Side-chain replacements in an antibody Fv against a cupin domain

The target was a Cupin type-2 domain-containing protein.

Target sequence: MNILENITFSTEKPNVLYLRKNEKVKYFAIALGKNAVLKKHTAPVVSTLVVLKGEINFILDGKVHHLKPFDVFEIPLDIEHEVHGLFDENLFTVNQEF

Starting Fv, with VH and VL each numbered sequentially: VH: QVQLQESGPGLVKPSETLSLTCTVSGFSLSKYRLHWVRQAPGKGLEWLGVIYLNGRTSYNTPFTSRLTISVDTSKNQFSLKLSSVTAADTAVYYCARSPPSGLDHWGQGTLVTVSS VL: EIVLTQSPDFQSVTPKEKVTITCRASQSVFFLLHWYQQKPDQSPKLLIKHADFLESGIPSRFSGSGSGTDFTLTINSLEAEDAATYYCQQEFSSPWTFGQGTKLEIK

Predicted starting complex, target first:
């Protein structure tokens, strides 16, 4: 399965493709079009984010982290964050282990 | 063997502070999110707030100025204080814990009546 | 604040029938939606976590589905002991809101 062939980029909302989903693992890709926002929320577990395409601003507890392809970012649990897409096509994966 | 048990006064006068304690056994307080939820008679569940593993708190919007949640790990207890109570605060109060998702264990609940 | 709207508010049901309860979120909560059962004079009990994973010890007649904004709790072949109030709850964004509840009664 190719992620780019199975996901769409929207300027209005994030799009999600689950790569693996069971009781213990949530592994998914998120696509953001230009200026699209993954709205403020918290993660229930420490999560690993990897950028695959485009660039994003990851806003963690008010601090901006500019992430580029192949950057790896650890999302701490229970800390508010949001994500902004900077290019026309921005793609990243998130892995969560429960 | 996981147990949570609420304790505190069943009757509180208006304008006073409601104070409840949740005593736990069978798990470490420092490894779970700890919640208070209430239910007014005949009504639905209302989430009040949480204390996270790192000691940060998050409170439901109507309660941000009146609610304090705290933990005493040496006593296996966490507590709720709700100041300036009115009759609208009459409810069954539950303590609960959550692992990474869901409120998987709840106390039995304790009815608190706010009345003159 | 994320509002969860359940449907129906109340349903009178016959044993052995299939029952469906819905929960609609005012914005996406992804998979972070849970279902609880509360019997009269009892504490709530977690039934389903992450929209579709049955909590340990819960009968297999209960199932959940959905993601994003639209979620469903299904009881396949209702039993008399399933008379209760059911709540959805999200933990995507604080405050961690509950739906208003769905009360099931047995005919």
């Amino acid at each position: 399965m190719n992620i780019l062939e199975n996901i769409t980029f929207s300027t209005e909302k994030p799009n999600v493709l689950y790569l693996r989903k069971n009781e213990k693992v949530k592994y998914f890709a998120i696509a953001l079009g230009k200026n699209a926002v993954l709205k403020k929320h918290t993660a229930p577990v420490v999560s690993t984010l990897v950028v695959l395409k485009g660039e994003i601003n990851f806003i963690l507890d008010g601090k901006v982290h500019h992430l580029k392809p192949f950057d790896v970012f650890e999302i701490p649990l229970d800390i508010e964050h949001e994500v902004h897409g900077l290019f026309d096509e921005n793609l990243f994966t998130v892995n969560q282990e429960f | 063997q996981v147990q949570l048990q609420e304790s505190g006064p069943g009757l509180v006068k208006p304008s006073e502070t409601l104070s409840l304690t949740c005593t736990v056994s069978g798990f470490s307080l420092s490894k779970y999110r700890l919640h208070w939820v209430r239910q007014a008679p005949g009504k639905g569940l209302e989430w009040l707030g949480v204390i996270y593993l790192n000691g940060r708190t998050s409170y439901n919007t109507p309660f941000t100025s009146r609610l304090t949640i705290s933990v005493d790990t040496s006593k296996n207890q966490f507590s709720l204080k709700l100041s300036s109570v009115t009759a609208a605060d009459t409810a069954v109060y539950y303590c609960a814990r959550s692992p990474p998702s869901g409120l998987d264990h709840w106390g039995q609940g304790t009815l608190v009546t706010v009345s003159s | 604040e994320i509002v969860l709207t359940q449907s129906p508010d109340f349903q009178s049901v016959t044993p052995k029938e299939k029952v469906t309860i819905t929960c609609r979120a005012s914005q996406s909560v992804f998979f972070l939606l849970h279902w609880y059962q509360q019997k009269p004079d009892q504490s709530p009990k977690l039934l389903i976590k992450h929209a579709d994973f049955l909590e340990s010890g819960i009968p297999s007649r209960f199932s959940g589905s959905g993601s994003g904004t639209d979620f469903t709790l299904t009881i396949n072949s209702l039993e008399a002991e399933d008379a209760a109030t059911y709540y959805c709850q999200q933990e995507f964004s604080s405050p961690w809101t509950f739906g208003q509840g769905t009360k099931l009664e047995i005919k």

Every structure described here, and every gain, loss or tie in binding, was estimated by computation rather than measured.

The first mutant combined VH p.Arg56Val with VL p.Ser93Asp and produced far looser predicted binding than the starting design, which served as the template (the best design so far). VH Arg56 had rested against target Ile79, and VL Ser93 against target His41. The mutant could not be placed reliably on the target. Shortening the arginine or putting a carboxylate beside the histidine may have been responsible, but the two effects could not be separated.

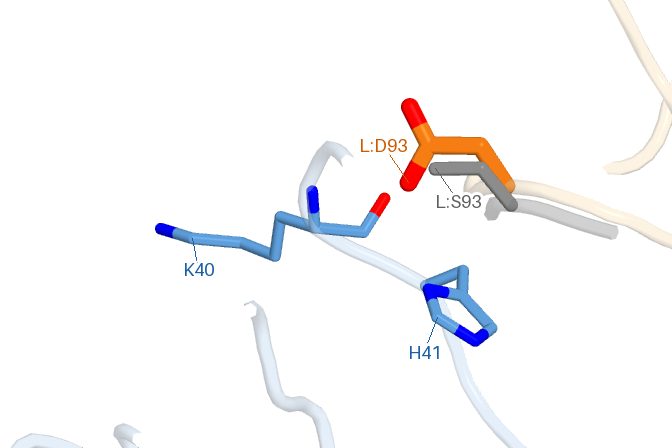
VL p.Ser93Asp, laid onto the template's pose near target Lys40 and His41, with the old side chain gray, the new one orange and target residues blue. These views use one predicted model apiece and draw its polar contacts as dashes; the text counts only contacts that most of the models share.

With VH p.Asn54Met and VL p.Leu32Met in place, the binder was predicted to outbind the template. VH Asn54 had only grazed target Ile79, and its successor found no lasting contact. VL Met32 lay against target Pro44 as leucine had, and VH Arg33 now packed against that proline too. A flexible, unbranched methionine may have allowed a closer fit around the ring, though neither replacement was tested alone. Both entered the template.

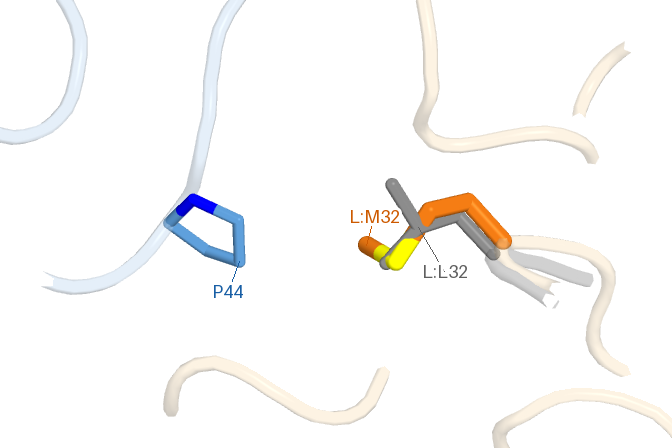
VL p.Leu32Met beside target Pro44.

Computed binding strength for the VL p.Phe92Trp mutant was about level with that of the template, which was retained. Either ring packed against target His41, and the hydrogen bond to target Thr42 persisted, as a bond between backbones often does when a side chain changes. The larger indole also reached target Leu38, without evident benefit.

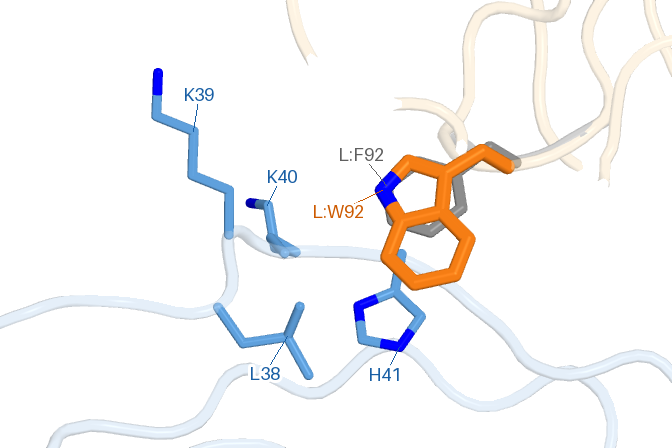
VL p.Phe92Trp with target Leu38, Lys39, Lys40 and His41.

Once the binder acquired VL p.Met32Glu, p.Asp52Glu and p.Ser93Ala, the modelled complex was far less stable, and the mutant was dropped. VL Glu52 kept the salt bridge to target Lys21 and also packed against it. VL Glu32, however, lost hold of target Pro44, a nonpolar ring with little to offer a carboxylate. VL Ala93 still touched target His41 but lacked serine's hydrogen bond to the backbone of target Lys40. Either loss could have contributed.

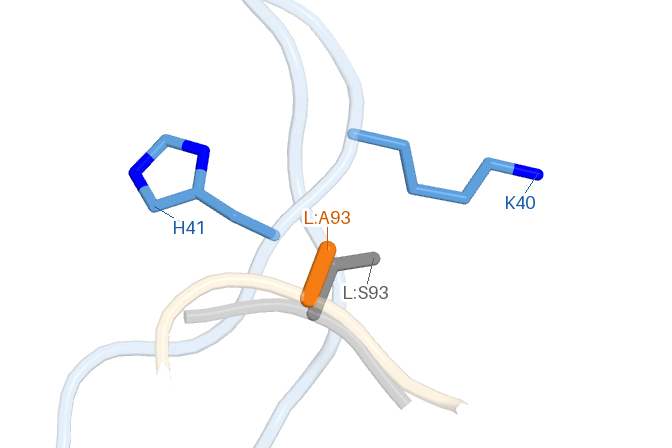
VL p.Ser93Ala near target Lys40 and His41.

VH p.Ser101Tyr, compared with the template, produced far looser predicted binding and was not kept. The small serine in CDR-H3 had just brushed target Phe98, whereas the tyrosine mutant had no dependable binding pose. A bulky ring may have been hard to accommodate at this edge of the interface.

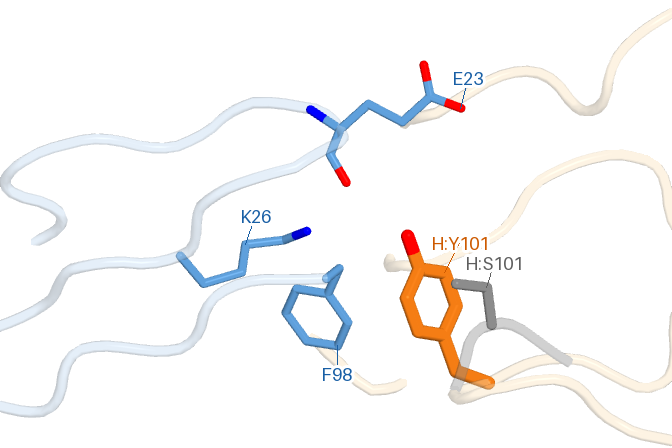
VH p.Ser101Tyr with target Glu23, Lys26 and Phe98.

Carrying VH p.Arg33Trp, VH p.Tyr52Asn and VL p.His50Phe, the binder was expected to underperform the template by a wide margin. VH Arg33 had formed a salt bridge with target Asp78 and a hydrogen bond to the backbone of target Pro44, while VH Tyr52 leaned on the same aspartate. VL His50 had hydrogen-bonded to target Lys26 and packed against it and target Phe98. Tryptophan has no charge and phenylalanine no polar ring atoms, so lost polar pairing plausibly explained why no reliable pose emerged. The blame could not be apportioned, and the template stood.

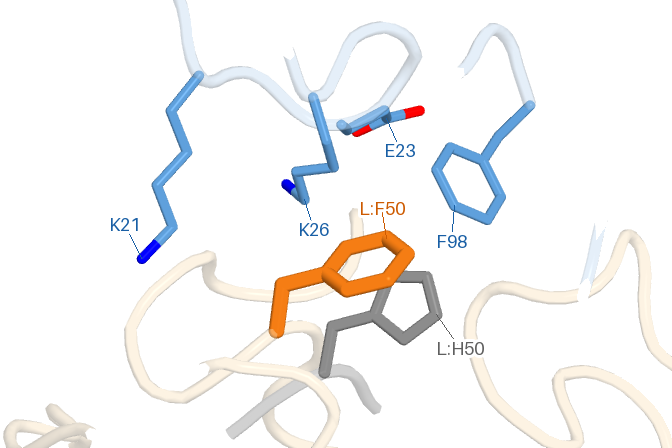
VL p.His50Phe among target Lys21, Glu23, Lys26 and Phe98.

Predicted binding for the mutant with VH p.Tyr52Gly and p.Pro100Gly was much weaker than for the template, and its placement was uncertain. Glycine removed both the ring that had met target Asp78 and the proline that had nestled against target Pro44, Val45 and Phe98. It also makes loops more flexible, which may have raised the cost of ordering them. Neither replacement was kept.

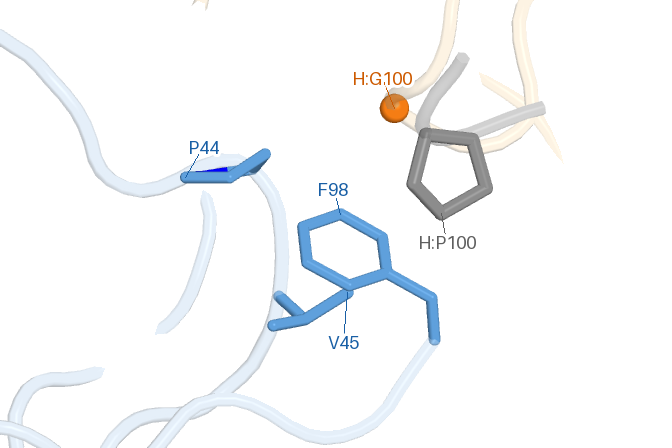
VH p.Pro100Gly with target Pro44, Val45 and Phe98.

When the binder acquired VL p.Ser94Arg, the complex was predicted to be more stable. Serine had made no persistent contact. The long, cationic arginine reached target Glu80, packing against it and forming a salt bridge, and donated a hydrogen bond to the backbone of target Asp78. Elsewhere, VH Arg33 and Pro100 stopped packing against target Pro44, and VL Lys49 lost its salt bridge to target Glu23. The new hold on the acidic loop apparently outweighed these losses, and this mutant became the template.

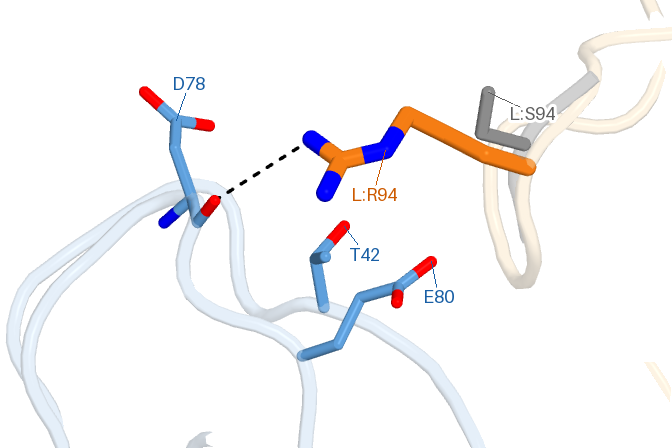
VL p.Ser94Arg with target Thr42, Asp78 and Glu80.

VH p.Tyr52Leu together with VL p.Phe30Met and p.Phe92Trp produced tighter computed binding than the template. VH Leu52 preserved the packing against target Asp78, and neighbouring VH Leu53 gained contact with target Leu77. VL Met30 kept target Val16 but exchanged target Pro14, Ile30 and Leu38 for Phe28, while VL Trp92 took up the contact with that leucine. VL Arg94 lost its salt bridge to target Glu80. Since the tryptophan alone had been neutral earlier, the gain probably arose from the other replacements or from the combination. All three were carried forward.

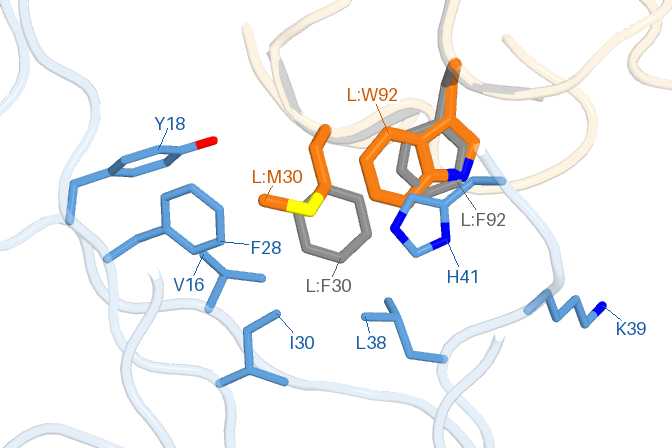
VL p.Phe30Met and p.Phe92Trp with target residues including Val16, Phe28, Ile30, Leu38 and His41.

With VH p.Ser58Asp and p.Ser101Tyr in place, the binder was predicted to fall short of this new template, and the pair was discarded. VH Ser58 had no steady partner, and aspartate put a negative charge near target Glu80, where repulsion was likely. VH Tyr101 gave up serine's faint contact with target Pro44 and Phe98. Packing by VH Arg33 and Pro100 against target Pro44, and by VL Lys49 against target Glu23, appeared but evidently did not compensate.

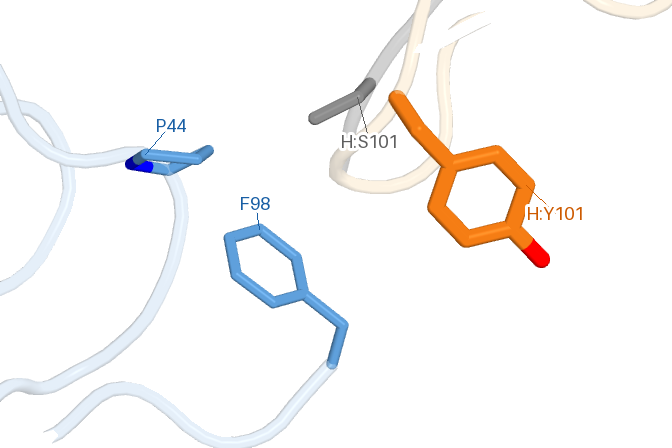
VH p.Ser101Tyr near target Pro44 and Phe98.

Modelled binding strength for the mutant with VH p.Ser101Tyr and VL p.Asp52Glu was roughly that of the template, which stayed unchanged. The tyrosine again found no stable partner, and the same additional packing appeared at target Pro44 and Glu23. VL Glu52 maintained the salt bridge to target Lys21, suggesting that this flexible lysine could pair with an acid of either length.

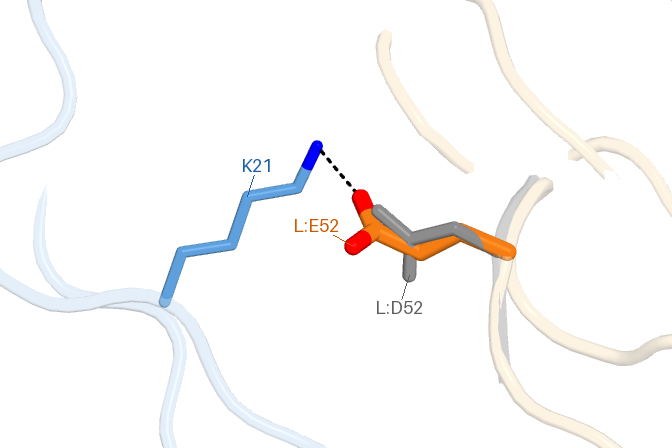
VL p.Asp52Glu beside target Lys21.

When the template acquired VH p.Ser101Tyr alone, the computed complex was less stable, and the replacement was set aside. The ring merely skimmed target Phe98, and the extra packing at target Pro44 and Glu23 recurred. Comparison with the preceding mutant suggested that VL Glu52 had offset a cost of the tyrosine, although the contacts did not show how.

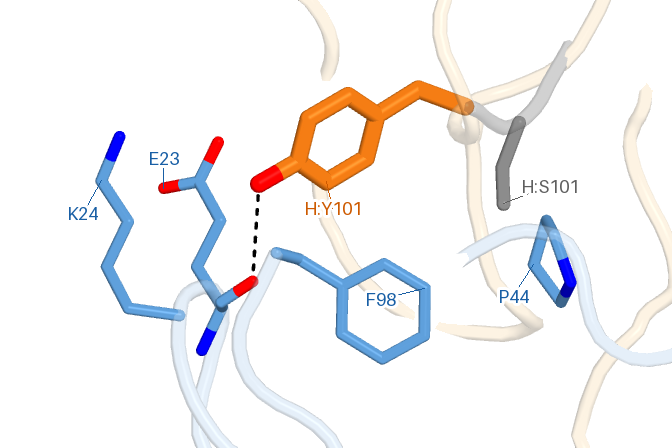
VH p.Ser101Tyr with target Glu23, Lys24, Pro44 and Phe98.

VH p.Ser30Thr with VH p.Ser101Tyr gave looser predicted binding than the template, so neither was adopted. Position 30 of VH had no lasting contact with either side chain. This time VH Tyr101 did pack against target Phe98, and VL Lys49 recovered its salt bridge to target Glu23. The contacts therefore did not explain the decline. Across the tyrosine mutants, an effect on the shape of CDR-H3 remained one possibility.

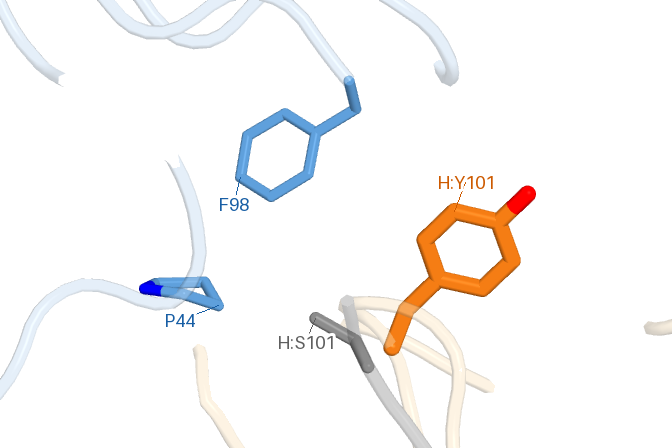
VH p.Ser101Tyr alongside target Pro44 and Phe98.

With VH p.Leu103Ile in place, the binder was expected to roughly match the template, which was retained. Neither isomer engaged the target steadily. VH Pro100 regained target Pro44, and VL Lys49 packed and paired with target Glu23, but these indirect changes brought no clear advantage.

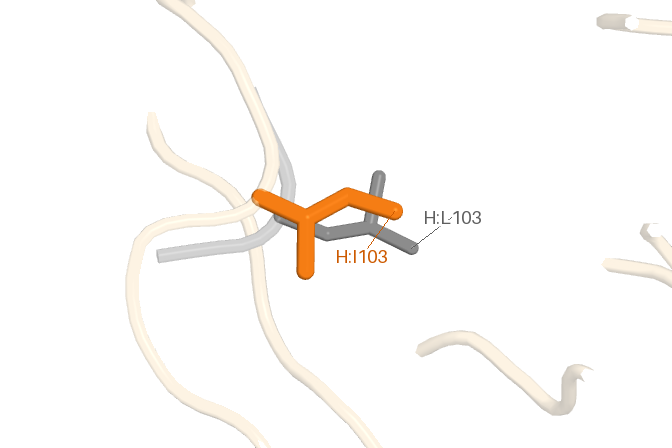
VH p.Leu103Ile, with no target residue near enough to be drawn.

Predicted binding strength for the mutant bearing VH p.Ser101Thr, VL p.Met30Leu and VL p.Arg94Tyr was lower than for the template, and it was dropped. VL Leu30 met target Val16 and Phe28 as methionine had, and VH Thr101 remained marginal. VL Tyr94 only brushed target Thr42 and Asp78, forfeiting arginine's hydrogen bond to the latter's backbone, and VL Ser93 lost its bond to the backbone of target Lys40. These polar losses offered the likeliest explanation, despite new packing at target Pro44 and Lys21, but no replacement was isolated.

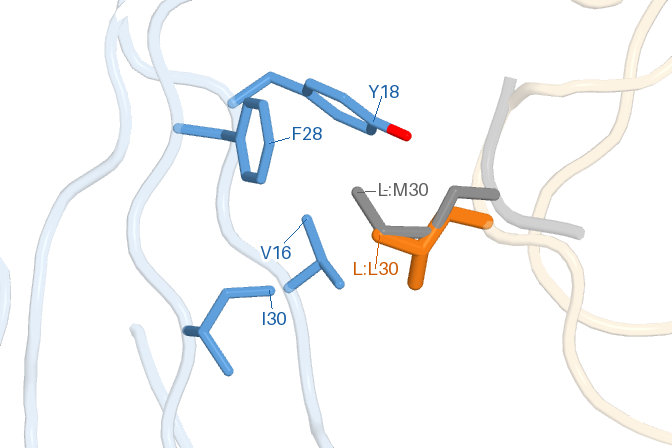
VL p.Met30Leu with target Val16, Tyr18, Phe28 and Ile30.

Given VL p.Phe53Leu, the modelled complex was about as stable as before, and the template was left alone. Leucine lay against target Glu23 just as phenylalanine had, so the contact seemed not to require an aromatic ring.

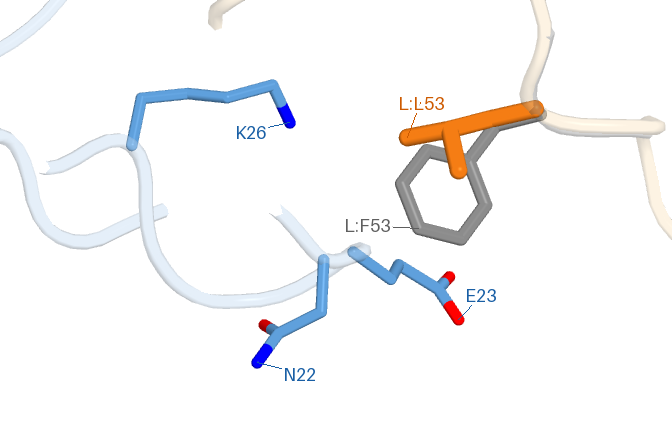
VL p.Phe53Leu near target Asn22, Glu23 and Lys26.

The best design overall carried VH p.Tyr52Leu and p.Asn54Met, with VL p.Phe30Met, p.Leu32Met, p.Phe92Trp and p.Ser94Arg. It was predicted to bind far better than the starting Fv, and its interface was modelled with confidence.

Final sequence: VH: QVQLQESGPGLVKPSETLSLTCTVSGFSLSKYRLHWVRQAPGKGLEWLGVILLMGRTSYNTPFTSRLTISVDTSKNQFSLKLSSVTAADTAVYYCARSPPSGLDHWGQGTLVTVSS VL: EIVLTQSPDFQSVTPKEKVTITCRASQSVMFMLHWYQQKPDQSPKLLIKHADFLESGIPSRFSGSGSGTDFTLTINSLEAEDAATYYCQQEWSRPWTFGQGTKLEIK

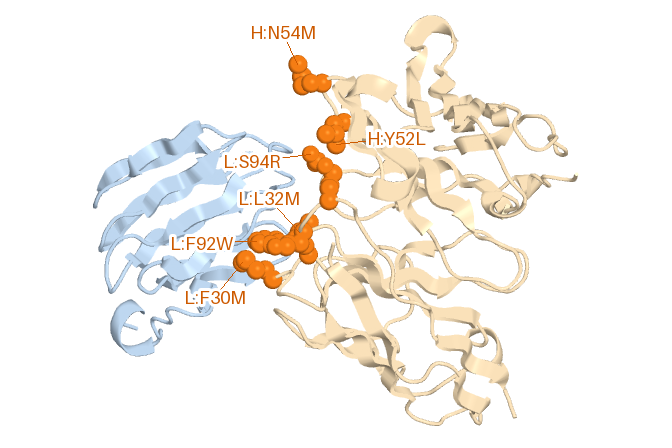
The whole final complex, with the target pale blue, the binder pale orange and side chains that differ from the start as orange spheres.

Taken together, the predictions favored arginines at VH 33 and VL 94, facing the target's acidic loop around Asp78 and bonding to the target backbone. They also favored retaining an acid at VL 52 for target Lys21, and hydrogen-bonding side chains at VL 50 and 93 for target Lys26 and the backbone of target Lys40. Nonpolar packing came from VH Pro100 and VL Phe31 around target Phe98, VL Met30 against target Val16 and Phe28, VL Met32 against target Pro44, VH Leu52 and Leu53 at target Asp78 and Leu77, and an aromatic ring at VL 92 against target His41. Leucine served about as well as phenylalanine at VL 53.

The predictions generally preferred serine to bulky tyrosine at VH 101. On the weaker evidence of combined replacements, they disfavored acids at VH 58, VL 32 and VL 93, glycines at VH 52 and 100, and valine in place of VH Arg56.